# Designing a nanobody against holo-[acyl-carrier-protein] synthase

The target is holo-[acyl-carrier-protein] synthase from an unclassified Candidatus Omnitrophota bacterium.

Target sequence, possibly one domain: MKILQGIDLVKISRMEAAIKRGGKRFLERVFSKAERKYCSGKRMMFEHYAARFAAKEALIKATGIRLKKGQRLAEIEVRHEKTGKPFLSLTTAMRRAARLDARDRVELSIAHEREYAIANVVIVKPR

Starting nanobody: QVQLQESGGGLVQAGGSLRLSCAASGSDFEPYRWDWDRQAPGKQRELVATIRILSSPEYADSVKGRFTISRDNAKNTVYLQMNSLKPEDTAVYYCNALDIFPSDDPYEYWGQGTQVTVSS

The two are predicted to dock like this:
Amino acid sequence: MKILQGIDLVKISRMEAAIKRGGKRFLERVFSKAERKYCSGKRMMFEHYAARFAAKEALIKATGIRLKKGQRLAEIEVRHEKTGKPFLSLTTAMRRAARLDARDRVELSIAHEREYAIANVVIVKPR
Amino acid sequence: QVQLQESGGGLVQAGGSLRLSCAASGSDFEPYRWDWDRQAPGKQRELVATIRILSSPEYADSVKGRFTISRDNAKNTVYLQMNSLKPEDTAVYYCNALDIFPSDDPYEYWGQGTQVTVSS
């Protein structure tokens, strides 16, 4: 059994600035259509965007993946269960690039506060 | 097309410092990630430092505490401050950038490298 971990902290004001500078091109590269619909419907949308970004970065840190041309952060998607619990959904290509197979468990926890969003990713790889 | 140009390499005594720069030409370049890699003669290229948009920098264990990566987004430039240099740091240093915008152009860009030589 092998355990991988990643954590990322995102200052919400920096996320706001990045979205304002990069506009639609930035949003489409970083966030899936579903993530953009979810976050843009929130009163505190930049907190929610920052949290999703932190989750993607936490996965990258946990897996050690070095993204290559043609790969997009939107392929690492934050979704919610019916209970409201967030989880990560990756495209088949991104799972392969991250060396994650069907036996691997990927766990996500998100928190955000006025200034910061934080995400933690724990990966349990059975042998 | 985006081109990366490294500078700041040279010869320095052990214990000394150098600051490398890597500037991107091209007006619409906004990288998700800047990396510094190095390759010593006869060795494999290794990742030295990485800085991703909105994230804290990360470093190879061999340079932690001695090297600092930073960026100036207004100038499309990334820096590598190298302190307490050792002969083992002798290598050609390359910058690399990954663009997050879709285009017909290549996503990933590399510089031609700058030589760093640390004498004992």

The target's site combines a strand bearing Asp8, helices bearing Phe26, Arg29, Phe53 and Glu57, and a basic loop from Arg66 to Arg72. Numbering is sequential along each chain, not by antibody convention.

All structures and binding outcomes here are computed rather than measured. Each trial modifies the running best binder, and only predicted improvements carry forward.

## Trial 1

Q: P102T and Y107E replace a proline grazing target Arg25 and Arg29 and a tyrosine against target Lys69. What is the predicted binding consequence?

A: Improvement. Both carry forward. Thr102 grazes Arg25 and Glu107 grazes Lys69, while binder Pro106 settles against target Lys69 and Gly70. Added negative charge may suit this basic loop.

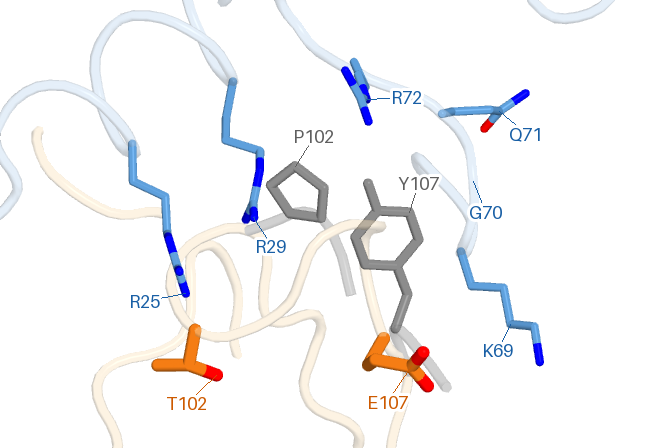
Y107E and P102T near target Arg25, Arg29 and Lys69, with old side chains gray, new ones orange and target residues blue. Only one of the repeated predictions is pictured each time, with dashes for its possible hydrogen bonds; the text counts only contacts that most of the models share.

## Trial 2

Q: L54I alters a leucine against target Arg14, Met15 and Phe53, and L98E one against target Leu67. Is predicted binding tighter, looser or the same?

A: Much looser. No reliable pose emerges. Altered branching or a charge beside Leu67 may spoil hydrophobic packing.

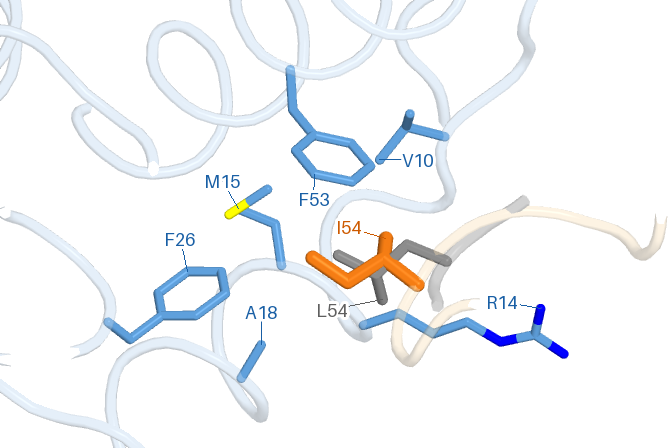
L54I beside target Arg14, Met15 and Phe53.

## Trial 3

Q: Binder Glu58 salt-bridges target Lys61, and Ser103's backbone hydrogen-bonds to target Arg29. Do E58Q and S103G leave the modelled target bound more firmly?

A: Yes, more firmly, and both stay. Gln58 touches Lys61 without the bridge, Gly103 keeps the backbone bond, and binder Phe101 gains contacts with target Arg29 and Val30. Glycine's flexibility may help CDR3 settle.

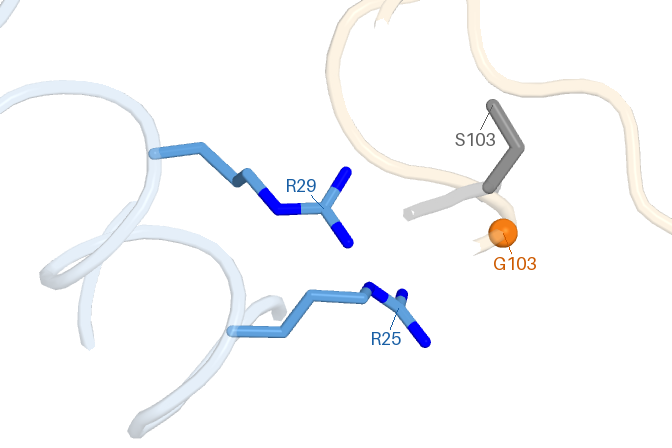
S103G near target Arg25 and Arg29.

## Trial 4

Q: Binder Tyr32 hydrogen-bonds to target Glu57 and touches Leu67 and Leu73; binder Phe101 engages target Arg25, Phe26, Arg29 and Val30. Do Y32F and F101Y impair predicted binding?

A: Yes, severely. Phe32 meets target Phe53 and Leu73 but cannot bond to Glu57. Tyr101 meets target Gly22 and Phe26, losing its backbone bonds. Either loss could matter.

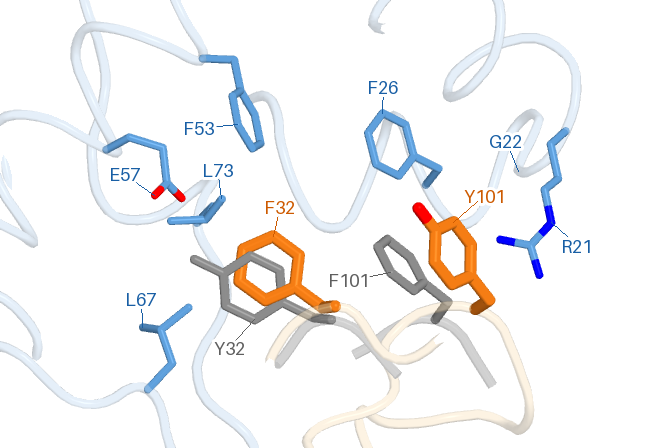
F101Y and Y32F among target Phe26, Phe53 and Glu57.

## Trial 5

Q: Binder Glu30 has no steady partner, and Gln58 rests on target Lys61. What's the predicted outcome of E30Q with Q58W?

A: A reduction. Gln30 only brushes target Arg21, and Trp58 leaves Lys61, perhaps because its bulky ring fits poorly.

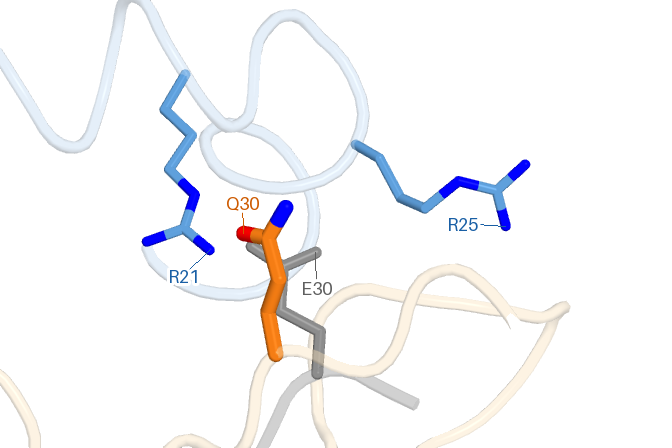
E30Q near target Arg21 and Arg25.

## Trial 6

Q: Y32R replaces the tyrosine bonded to target Glu57, and L98F the leucine against target Leu67. Is predicted binding weaker or stronger?

A: Far weaker, with no dependable pose. Charge or extra bulk may disturb packing around the target's leucines.

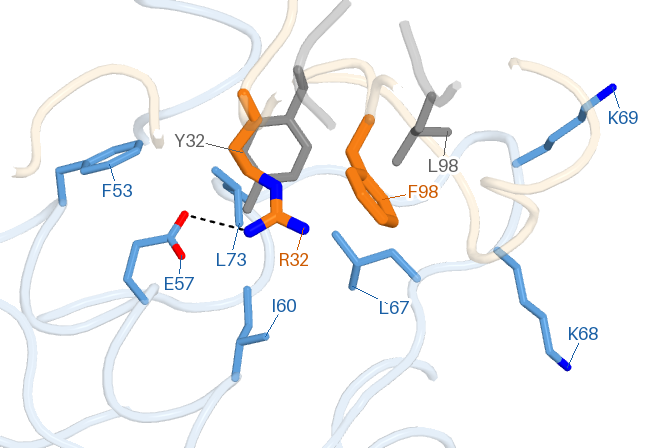
Y32R and L98F near target Glu57, Leu67 and Leu73.

## Trial 7

Q: Binder Ser55, Ile100 and Asp104 hydrogen-bond to target Asp8, Arg29 and Arg72 respectively, and Ile100 touches target Leu73. Briefly, what is the predicted consequence of S55V, I100Q and D104G?

A: Steep decline. The binder cannot be placed reliably, so contacts cannot identify the cause.

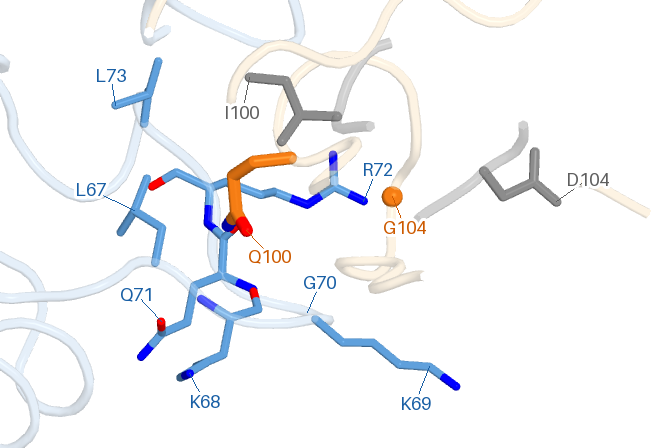
I100Q and D104G, laid onto the earlier pose, near target Arg72 and Leu73.

## Trial 8

Q: Binder Leu98 lies against target Leu67, and Glu108 skims target Lys68 and Lys69. Give a verdict on L98A with E108D: tighter, looser or the same predicted binding?

A: Much looser, without a trustworthy pose. Alanine may be too small to cover Leu67.

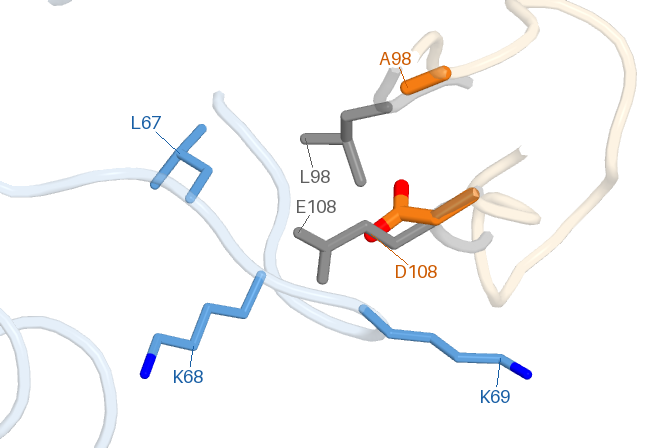
L98A and E108D beside target Leu67, Lys68 and Lys69.

## Trial 9

Q: Binder Tyr32 bonds to target Glu57, and Asp105 salt-bridges target Arg72. Are Y32L and D105E expected to give a firmer hold than the running best?

A: No, a far weaker one. Glu105 keeps the bridge, while Leu32 touches target Phe53 and Leu73. The missing Glu57 bond is the likelier cause.

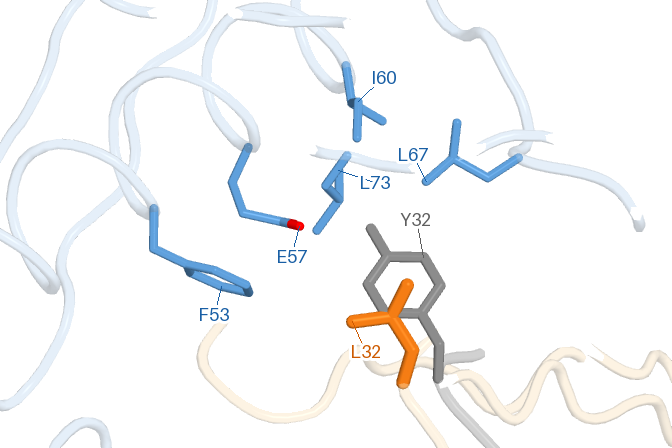
Y32L among target Phe53, Glu57 and Leu73.

## Trial 10

Q: S55V replaces the serine bonded to target Asp8, while D104G and D105E alter partners of target Arg72. Is predicted binding impaired?

A: Yes, impaired. Val55 rests on target Glu57, Gly104's backbone bonds to target Arg29 instead, and Glu105 keeps the bridge. Losing the serine hydroxyl plausibly contributes.

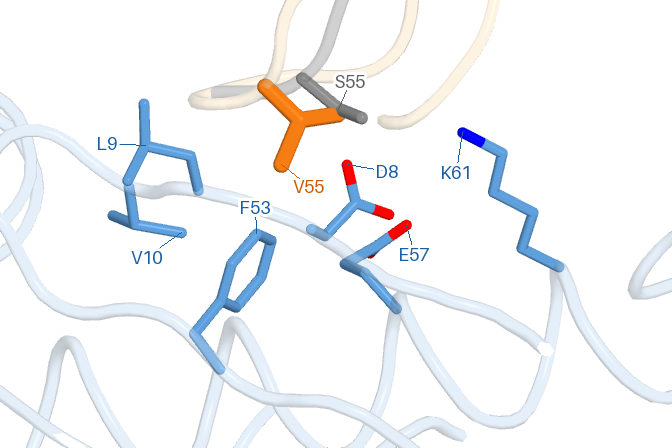
S55V near target Asp8 and Glu57.

## Trial 11

Q: Binder Asp28 lacks a steady partner, Ile100 contacts target Arg29 and Leu73, and Asp105 pairs with target Arg72. What's the predicted outcome of D28T, I100Q and D105E?

A: An improvement, and all carry forward. Thr28 remains unengaged and Glu105 retains the bridge. Gln100 keeps its Arg29 bond and trades Leu73 packing for a hydrogen bond to target Gln71's backbone. That may anchor CDR3, though a salt bridge from binder Glu30 to target Arg21 could also help.

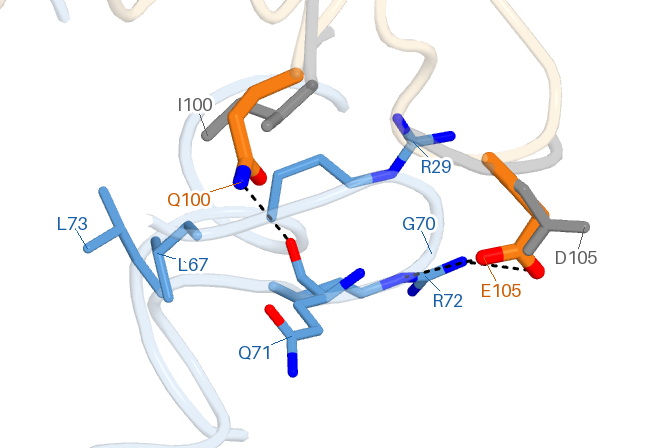
I100Q and D105E beside target Gln71, Arg72 and Leu73.

## Trial 12

Q: Binder Tyr32 contacts target Glu57 and Leu73, and Gln58 touches target Lys61. Weaker or stronger: predicted binding with Y32D and Q58E?

A: Far weaker. Glu58 regains its salt bridge, but Asp32 merely grazes Leu73 and is probably repelled by Glu57.

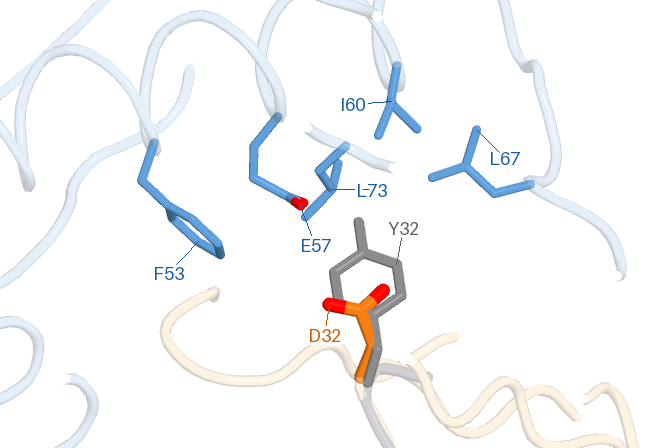
Y32D near target Glu57 and Leu73.

## Trial 13

Q: Y32K replaces the tyrosine bonded to target Glu57, and T102S a threonine brushing target Arg25. Briefly, what is the predicted consequence?

A: Sharp decline, with no credible pose. Lysine complements Glu57's charge but presumably cannot reproduce the ring's packing.

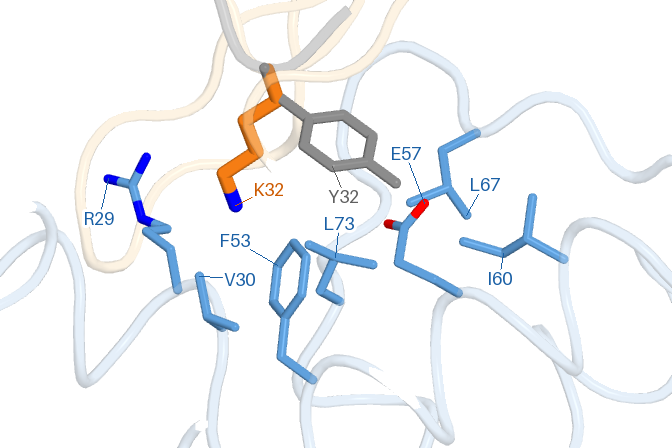
Y32K, laid onto the earlier pose, near target Glu57 and Leu73.

## Trial 14

Q: Binder Phe29 lacks steady target contact, Ser55 bonds to target Asp8, and Asp104's backbone to target Arg29 and Arg72. With F29N, S55V and D104G, is predicted binding tighter, looser or the same?

A: Looser. Asn29 stays unengaged, Val55 exchanges Asp8 for target Glu57, and Gly104 keeps only Arg29. Binder Ile53 also leaves target Phe26 and Phe53. These losses may add up.

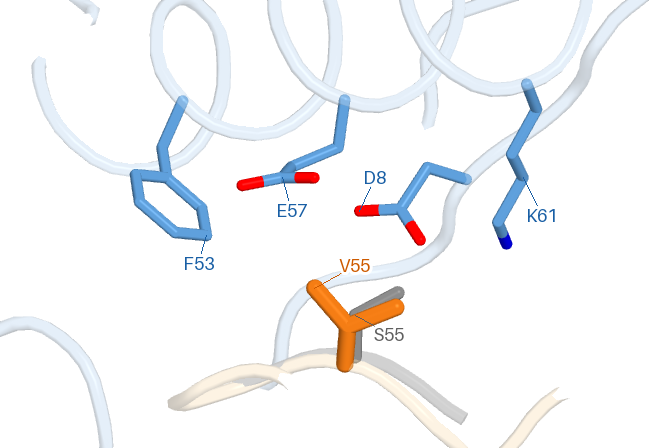
S55V beside target Asp8, Phe53 and Glu57.

## Trial 15

Q: Binder Arg52 salt-bridges target Glu57, Asp104 bonds to target Arg29 and Arg72, and Pro106 lies along target Gly70 to Arg72. Do R52F, D104E and P106H leave the modelled target bound more firmly?

A: No, far less firmly, and the pose is uncertain. Losing arginine's charge or proline's rigidity could be responsible.

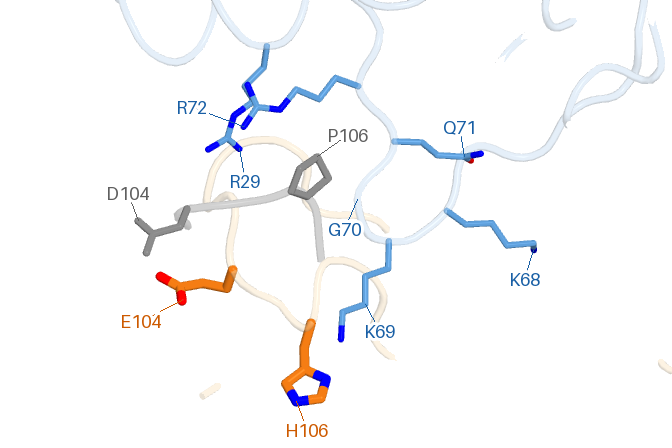
P106H and D104E, laid onto the earlier pose, near target Gly70 and Arg72.

## Trial 16

Q: Binder Leu98 touches target Leu67 and Lys68, Phe101 covers target Phe26 and Val30, and Asp104 bonds to target Arg29 and Arg72. Do L98I, F101I and D104E impair predicted binding?

A: Yes, greatly, leaving no reliable pose. Both isoleucines preserve hydrophobicity, so shape may matter, although D104E could share the blame.

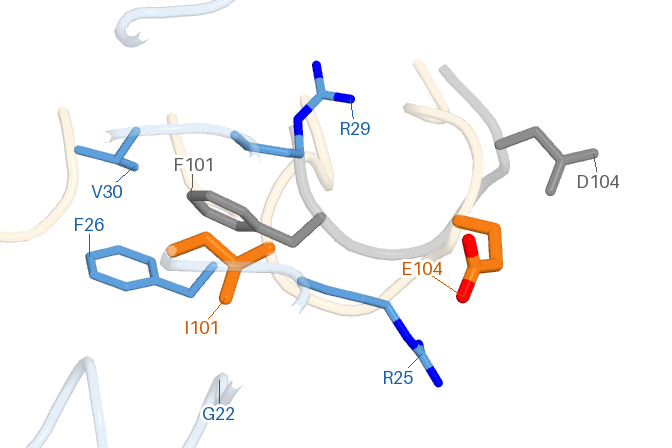
F101I and D104E near target Phe26, Arg29 and Val30.

## What this target wants

The overall best comes from trial 11 and carries D28T, E58Q, I100Q, P102T, S103G, D105E and Y107E. Its predicted binding is far better than the start's, with moderate confidence in the interface.

Final sequence: QVQLQESGGGLVQAGGSLRLSCAASGSTFEPYRWDWDRQAPGKQRELVATIRILSSPQYADSVKGRFTISRDNAKNTVYLQMNSLKPEDTAVYYCNALDQFTGDEPEEYWGQGTQVTVSS

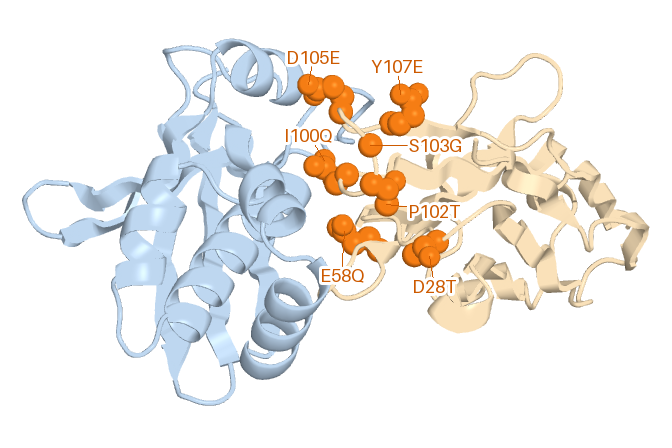
The final complex, with the target pale blue, the binder pale orange and replaced side chains as orange spheres.

The predictions favor polar partners for the target's acids: binder Tyr32 and Arg52 for Glu57, and binder Ser55 for Asp8. Position 32 appears to need both ring and hydroxyl. They also favor closely fitting hydrophobic side chains, with binder Ile53, Leu54 and Phe101 on the patch around target Phe26 and Phe53, and binder Leu98 on target Leu67.

The basic loop suits acidic partners: binder Asp35 and Asp37 pair with target Arg66, Glu105 with target Arg72, and Glu107 with target Lys69. In CDR3, polar Gln100, flexible Gly103 and rigid Pro106 support a network of hydrogen bonds involving backbone atoms.

The predictions discourage replacing binder Tyr32, Leu98 or Phe101, even conservatively, or combining S55V with D104G. Because every trial combines replacements, these individual preferences remain inferences.